An exposed protein surface is a difficult thing to grip, because every polar group that a binder covers must give up water and find a new partner. The target here, a coenzyme Q-binding protein COQ10 START domain-containing protein from Actinomycetes, posed that problem across strands, loops and helical residues that mixed nonpolar side chains with charged ones. The binder was a nanobody, and both chains were numbered sequentially rather than by an antibody scheme. However reasonable they seem, all structures and binding effects below were computed, not measured.

Target sequence: MTTRVLKVTVPATAAEVIERLADQTAFPSYAEDILSVSADGDAAGAEDGSGGGDGRQAWVLAFRGGTAGWVQDVRRTGPAGEGPHRIAFEQVSGDFQELKGSWTSTDVPGGGSEVAFEISYRTSVPHLAGAIDSAVGHVLVRSAHQVVSAVAGGPVRVTDGHYYLGDPTEHLRQS

Starting nanobody: QVQLQESGGGLVQAGGSLRLSCAASGNIFSTRSMGWYRQAPGKEREFVAAISFDGITKYADSVKGRFTISRDNAKNTVYLQMNSLKPEDTAVYYCASGFGAYWGQGTQVTVSS

Backbone model:
Amino acid sequence: MTTRVLKVTVPATAAEVIERLADQTAFPSYAEDILSVSADGDAAGAEDGSGGGDGRQAWVLAFRGGTAGWVQDVRRTGPAGEGPHRIAFEQVSGDFQELKGSWTSTDVPGGGSEVAFEISYRTSVPHLAGAIDSAVGHVLVRSAHQVVSAVAGGPVRVTDGHYYLGDPTEHLRQS
Amino acid sequence: QVQLQESGGGLVQAGGSLRLSCAASGNIFSTRSMGWYRQAPGKEREFVAAISFDGITKYADSVKGRFTISRDNAKNTVYLQMNSLKPEDTAVYYCASGFGAYWGQGTQVTVSS
Repeated sequence: MTTRVLKVTVPATAAEVIERLADQTAFPSYAEDILSVSADGDAAGAEDGSGGGDGRQAWVLAFRGGTAGWVQDVRRTGPAGEGPHRIAFEQVSGDFQELKGSWTSTDVPGGGSEVAFEISYRTSVPHLAGAIDSAVGHVLVRSAHQVVSAVAGGPVRVTDGHYYLGDPTEHLRQS
Repeated sequence: QVQLQESGGGLVQAGGSLRLSCAASGNIFSTRSMGWYRQAPGKEREFVAAISFDGITKYADSVKGRFTISRDNAKNTVYLQMNSLKPEDTAVYYCASGFGAYWGQGTQVTVSS
């Protein structure tokens, strides 16, 4: 199980950021490696009529040497005005063996907010997992950075996760 | 257990066409993305094309407009239609599942001038 984190500070409030992140079907316009995010008509509970931000989505992600496709459940939690705003997601079927994560946004003293992206995943059989997990992790964190930069309302400052924003092959050349 | 078997490679003149097939064992094909990769002598393996389980496609710039990836989930098969072939398309072509977790043995494509 591989866990990756990106934390940034942004000028927008926590509520503003979470509202902008709630429409994940917009993410392909923000991040070059997010090829598609679409609502699953059957997964949205077509007869339920309950509404809200929760749903099921089909994703396609590109990375060097391949792609990944999956379906995930998305659940928005945390009340408006109370506690951290959170969007949680978990794969129900697809190319990952396991995938789960969240976006969290919290107001900071002095204005703006801290946005945290966390993802935990397992990509393949154990004997091949290490290098693939690393390459996918760099794409996931870079994509998250592109998404949050698009919804920030201004300058973004990275406070955690810098390692994953660099060229993933640079470490291999240093041996 | 997933196994991938490519077929359809061969020798063709420049400007010609070939269609590659990749048959996958098991019923998990419909939930996985599939891709084509190639490796020319003395070069690193490179991405050619991919297709998601629901039909979204992506292509390398060098093959856009010439190659078409497709899938038939009922037959557990992915295809690569290669048109307007050039000598630089000469390579061993590999089929792979998402993340490259499963690879075929490869099929040779040779494009002569």

## Trial 1

Ser33→Tyr in CDR1 and Ile56→Leu in CDR2 together gave a predicted loss against the starting design. Neither that design nor the variant could be placed reliably on the target, so no contact explained the result.

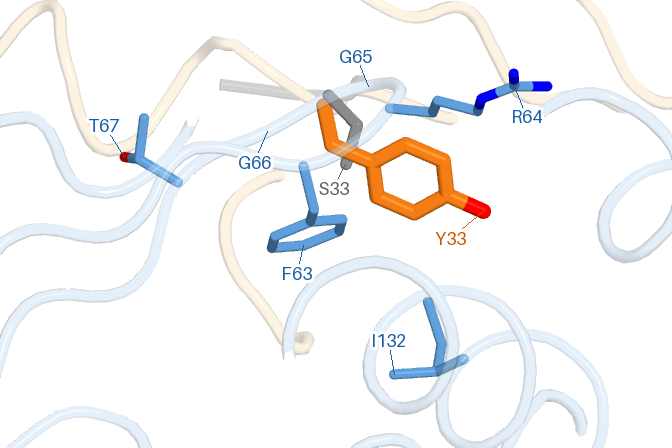
Ser33→Tyr near target Phe63, Arg64 and Thr67, with the old binder laid onto the new pose (old side chain gray, new orange, target residues blue). In every panel, a dashed line is a polar contact in that particular model; some don't hold up in repeat predictions, and the text doesn't count them.

## Trial 2

Phe53→Asn in CDR2 with Phe99→Tyr in CDR3 was predicted to be deleterious. Both mutations added polarity where a nonpolar ring had been, but the binding mode stayed uncertain.

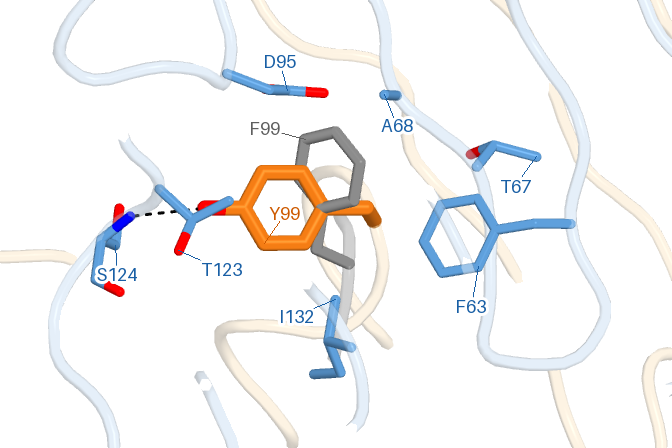
Phe99→Tyr among target Phe63, Asp95 and Ile132.

## Trial 3

Ser33→Asn and the CDR2 mutation Asp54→Trp were expected to hurt. An amide replaced a hydroxyl and a bulky indole replaced a charge, with no dependable structure to interpret.

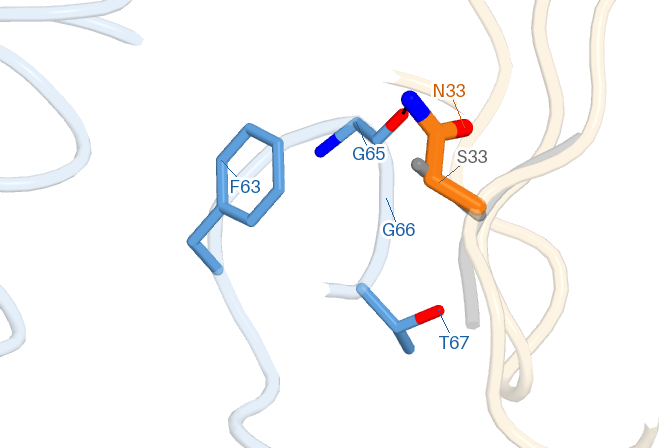
Ser33→Asn beside target Phe63 and Thr67, with the old binder superposed on the new pose.

## Trial 4

Pairing Ala50→Ile in CDR2 with Phe99→Val brought a predicted loss. Branched aliphatic side chains enlarged one position and shrank the other, leaving the orientation unresolved.

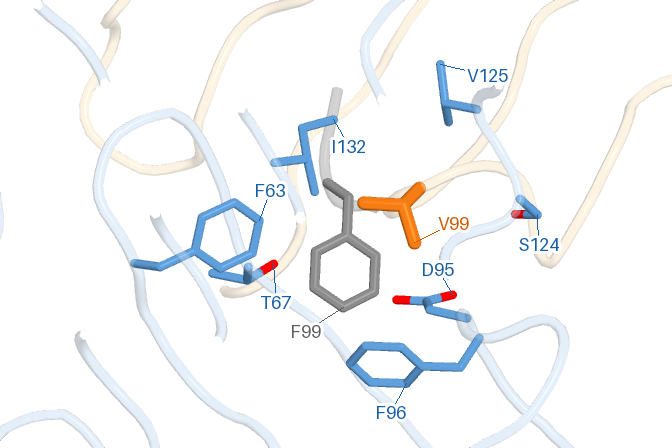
Phe99→Val near target Phe63, Phe96 and Val125.

## Trial 5

Phe99→Val, this time with Ser52→Phe in CDR2, was again predicted to be deleterious. The added ring evidently did not make up for the one removed, though no trustworthy contacts showed why. The starting design remained the running best.

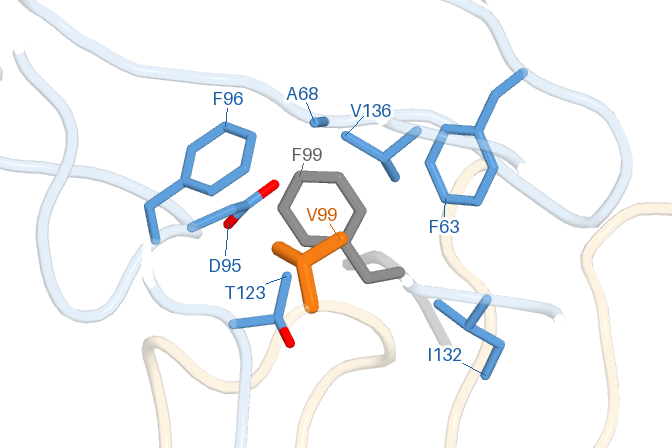
Phe99→Val with target Phe63, Phe96 and Val136.

## Trial 6

Asp54→Asn and Gly100→Thr produced a predicted gain and were carried forward. The nanobody now adopted a well-defined pose, although Asn54 only grazed target Ala58 and Val60, as did Thr100 target Val125. Such light contacts hardly explained the gain. Removing a charge from CDR2 or restricting the CDR3 backbone may have contributed.

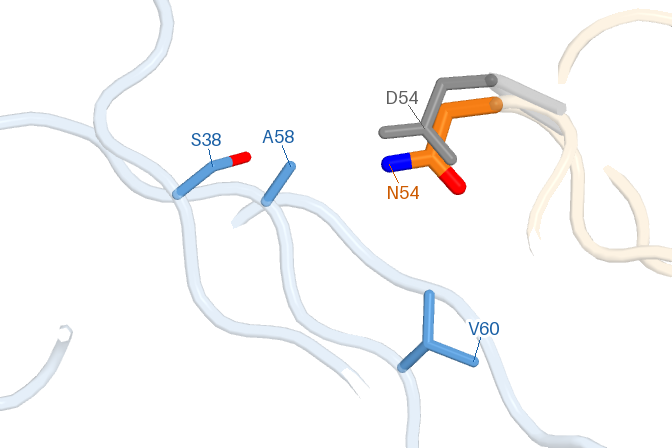
Asp54→Asn beside target Ser38, Ala58 and Val60.

## Trial 7

Arg32→Glu in CDR1 with Phe99→His caused a large predicted loss, and the defined pose disappeared. Arg32 had hydrogen-bonded to the backbone of target Asp95, while Phe99 had nestled among target Phe63, Ala68, Asp95, Phe96, Thr123, Ile132 and Val136. Glutamate may have been repelled by the aspartate, and histidine may have been too polar for that largely hydrophobic pocket.

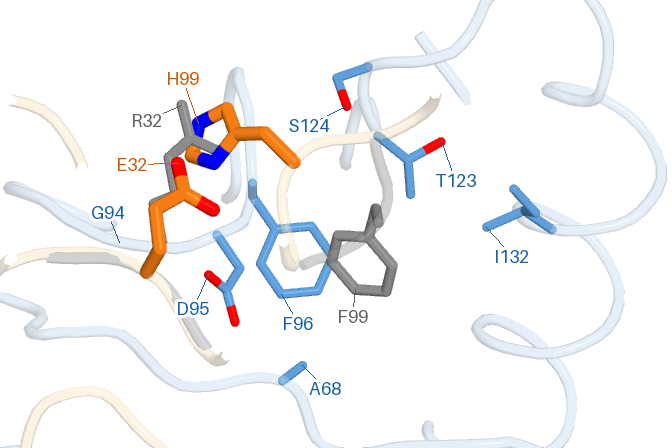
Phe99→His and Arg32→Glu near target Asp95 and Phe96, with the variant laid onto the earlier pose.

## Trial 8

Arg32→His and the CDR2 mutation Lys58→Arg were expected to help greatly, and both entered the running best. His32 lay against target Gly94 and Asp95, bonding to the backbone of the former instead of the latter. Lys58 had rested on target Thr67; arginine also reached target Leu35 and hydrogen-bonded to the backbone of target Gly65 and Gly66, plausibly because its flat guanidinium can both stack and donate bonds. Binder Thr31, Ser33 and Phe53 gained packing against target Ser93, Ala68 and Ala58, respectively. Neither mutation could be credited alone.

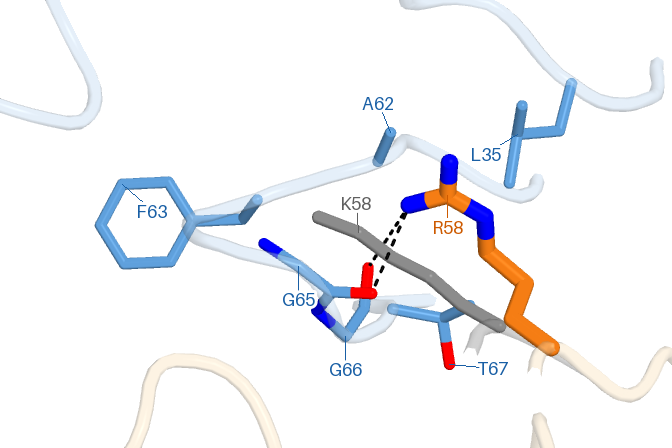
Lys58→Arg with target Leu35, Gly65, Gly66 and Thr67.

## Trial 9

Met34→Leu in CDR1 with Ala101→Val in CDR3 was predicted to be beneficial, and the pair was retained. Position 34 made no lasting target contact before or after. Ala101 had merely skimmed target Thr123, Ser124, Leu128 and Ile132, whereas valine sat firmly against Ser124 and Ile132. Its extra methyl groups probably filled space there, although an indirect effect of Leu34 remained possible.

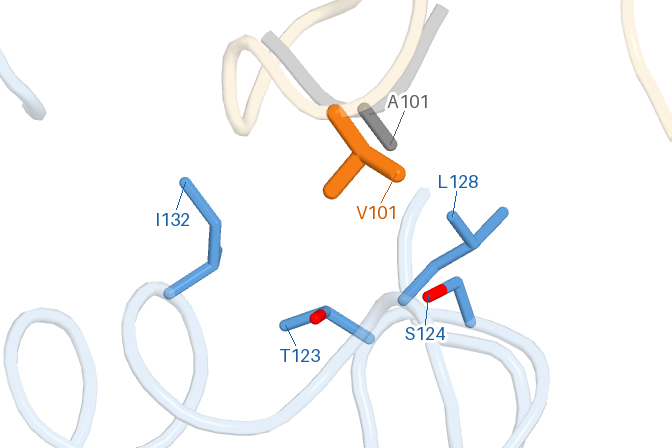
Ala101→Val beside target Ser124, Leu128 and Ile132.

## Trial 10

Arg58→Tyr and the CDR3 mutation Gly98→Phe led to a large predicted loss. Tyrosine kept arginine's packing on target Leu35 and Thr67 and added Ala62. Phe98 pressed against target Phe63, Gly66, Thr67, Ala68 and Asp95, most of which glycine had only brushed.

Binder Tyr37 gained a hydrogen bond to the target Gly65 backbone, and binder Ile56 and Phe99 gained packing on target Ser36 and Ile132, respectively. However, binder Ala50 left target Gly66, Phe99 left target Ala68, and Thr100 lost a hydrogen bond to target Arg64. The new contacts apparently displaced more valuable ones.

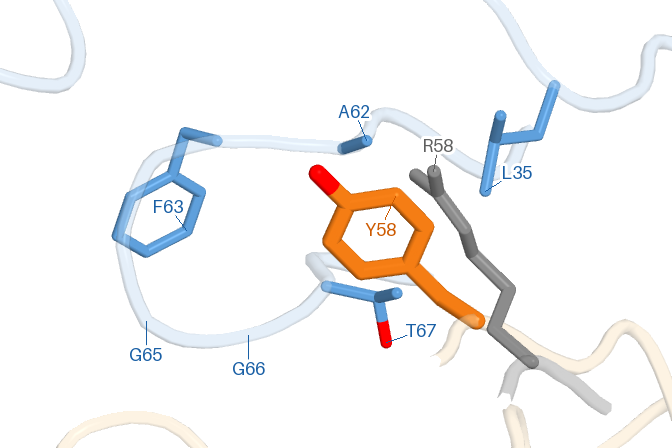
Arg58→Tyr near target Leu35, Ala62, Phe63 and Thr67.

## Trial 11

Arg58→Tyr with Val101→Gly was predicted to be strongly deleterious. Tyrosine covered target Leu35, Ala62, Gly66 and Thr67, while glycine traded valine's packing for a faint contact with target Leu128. The gains at binder Tyr37, Ile56 and Phe99 recurred, as did the losses at Ala50 and Thr100, suggesting that the shared tyrosine drove this rearrangement.

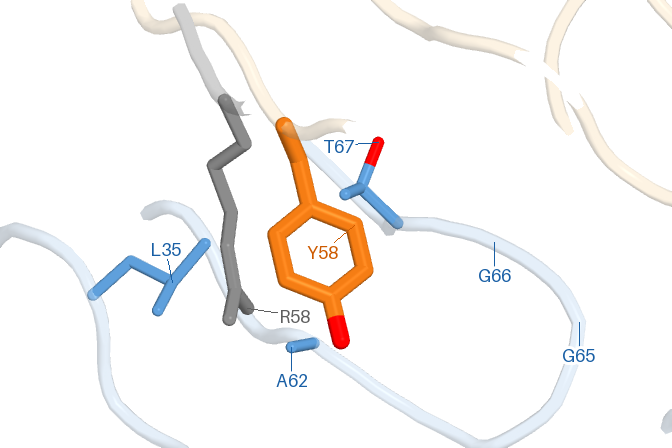
Arg58→Tyr with target Leu35, Ala62, Gly66 and Thr67.

## Trial 12

Arg58→Lys and the CDR3 mutation Tyr102→Leu were expected to hurt considerably. Lysine retained target Thr67 and bonded to the target Gly65 backbone, but no longer packed against target Leu35. Leu102 gave up tyrosine's marginal contacts with target Ser124 and Leu128. Positive charge alone may not have sufficed at position 58, though either mutation could have been responsible.

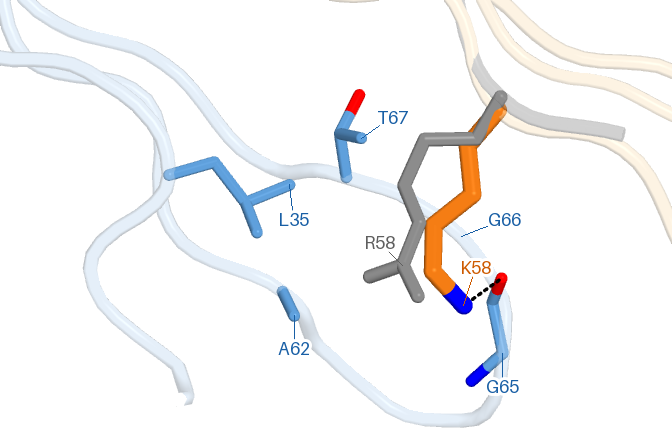
Arg58→Lys beside target Leu35, Gly65 and Thr67.

## Trial 13

For Ile56→Pro with Arg58→Ser, the predicted loss was large. Proline abandoned isoleucine's packing on target Val60 and scarcely reached target Ser36, while serine kept only a trace of contact with target Thr67. The nanobody moved, losing the Thr100 bond and the packing of Ala50 on target Gly66 and Val101 on target Ile132. Shorter CDR2 side chains probably left it poorly supported.

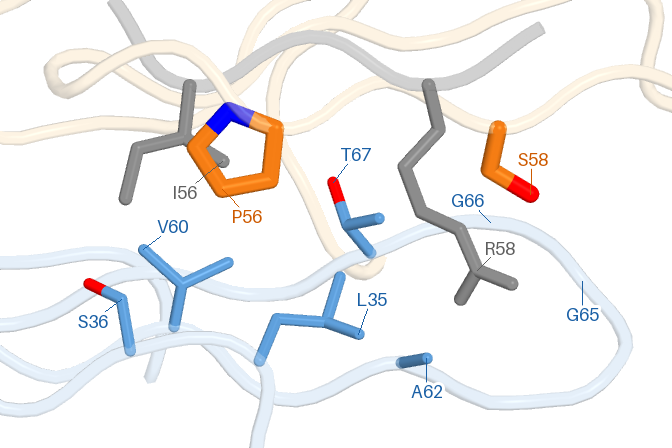
Arg58→Ser and Ile56→Pro near target Leu35, Ser36, Val60 and Thr67.

## Trial 14

Phe53→Leu and Gly98→Ser were predicted to be highly deleterious, leaving no reliable binding mode. Phe53 had lain across target Gly69, Trp70 and Val71, a stretch of strand that may suit a flat ring better than leucine. Gly98 had lightly touched target Phe63, Thr67, Ala68 and Asp95. Both serine here and phenylalanine earlier may have crowded that spot.

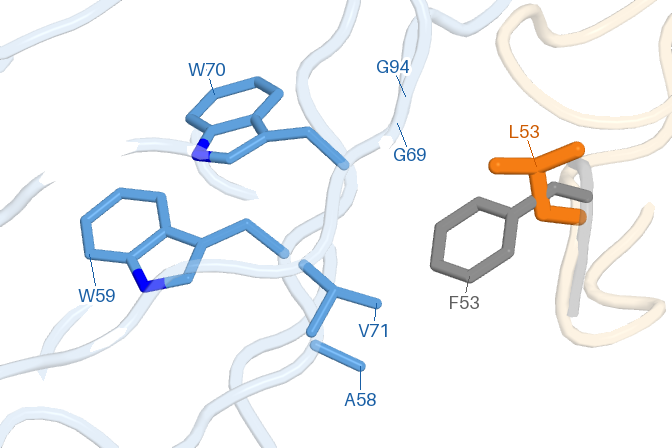
Phe53→Leu near target Gly69, Trp70 and Val71, with the variant superposed on the earlier pose.

## Trial 15

Ser33→Gly with Ile51→Val in CDR2 was predicted to be neutral and was not adopted. Serine's packing on target Ala68 disappeared, along with its side-chain hydrogen bonds to target Asp95 and the Gly69 backbone, but its own backbone bond to Asp95 survived. Either residue at position 51 just grazed target Thr67. The hydroxyl's bonds may have done little more than repay the cost of shedding water.

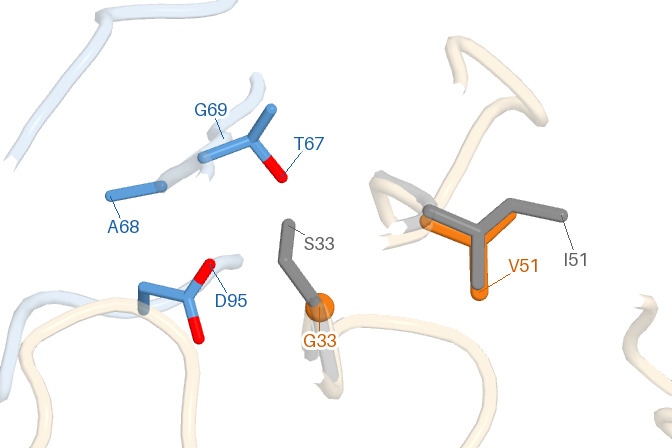
Ser33→Gly and Ile51→Val with target Thr67, Ala68, Gly69 and Asp95.

## Trial 16

Ser52→Trp and Phe53→Asn gave a large predicted loss. Tryptophan kept serine's contact with target Val60 and added Gly69, but asparagine surrendered the ring's strand packing and only brushed target Ser93. The pose changed, separating binder Ser33, Ala50 and Thr100 from target Gly69, Gly66 and Arg64, respectively. A neighbouring ring apparently could not substitute for Phe53.

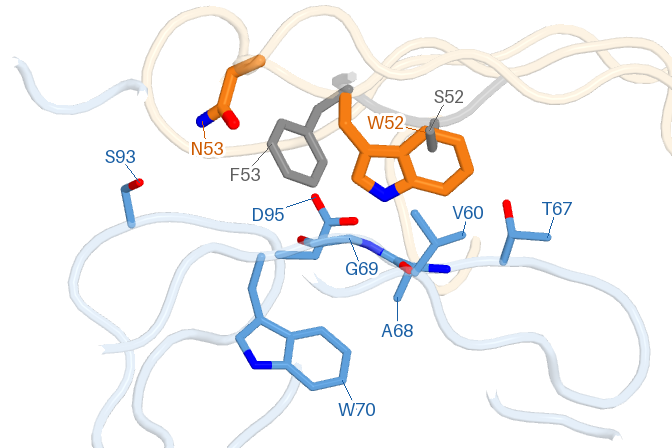
Ser52→Trp and Phe53→Asn near target Val60, Gly69, Trp70 and Ser93.

## Trial 17

Arg58→Asp with Thr100→Gly was expected to hurt severely. The short, acidic aspartate lost target Leu35 and hardly met target Thr67, glycine lost the bond to target Arg64, and binder Ala50 again left target Gly66. Either mutation offered a plausible cause.

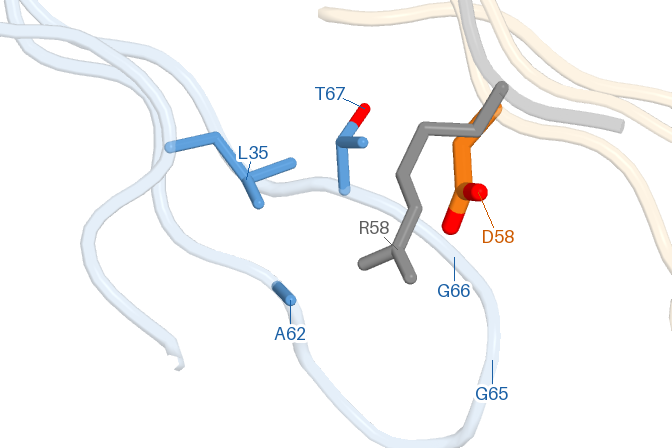
Arg58→Asp beside target Leu35, Gly66 and Thr67.

## The final design and its interface

The best design overall emerged from trial 9. It carried Arg32→His, Met34→Leu, Asp54→Asn, Lys58→Arg, Gly100→Thr and Ala101→Val, with a confidently modelled interface and a large predicted gain over the start.

Final nanobody: QVQLQESGGGLVQAGGSLRLSCAASGNIFSTHSLGWYRQAPGKEREFVAAISFNGITRYADSVKGRFTISRDNAKNTVYLQMNSLKPEDTAVYYCASGFTVYWGQGTQVTVSS

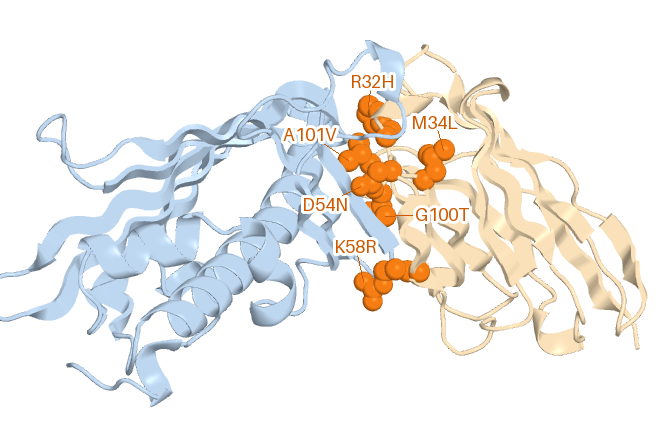
The final complex, with the target pale blue, the binder pale orange and side chains that differ from the start as orange spheres.

The predictions favored aromatic rings at binder positions 99, in the pocket around target Phe63 and Phe96, and 53, along the strand bearing target Trp70. They also favored Arg58 spanning target Leu35 and Thr67, packing that outlasted its initial backbone bonds. Around these sat His32 against target Asp95, Thr100 hydrogen-bonding to target Arg64, and branched nonpolar Ile56 and Val101 against target Val60 and Ile132, respectively. Framework Tyr37 and Phe47 engaged the target loop from Arg64 to Gly66, whereas the binder's Ser33 side chain appeared dispensable.

Because mutations came in pairs, these preferences remained inferences. Within that limit, the predictions argued against replacing either ring or Arg58, placing an acid at binder position 32, enlarging Gly98, or trimming positions 100 and 101 to glycine.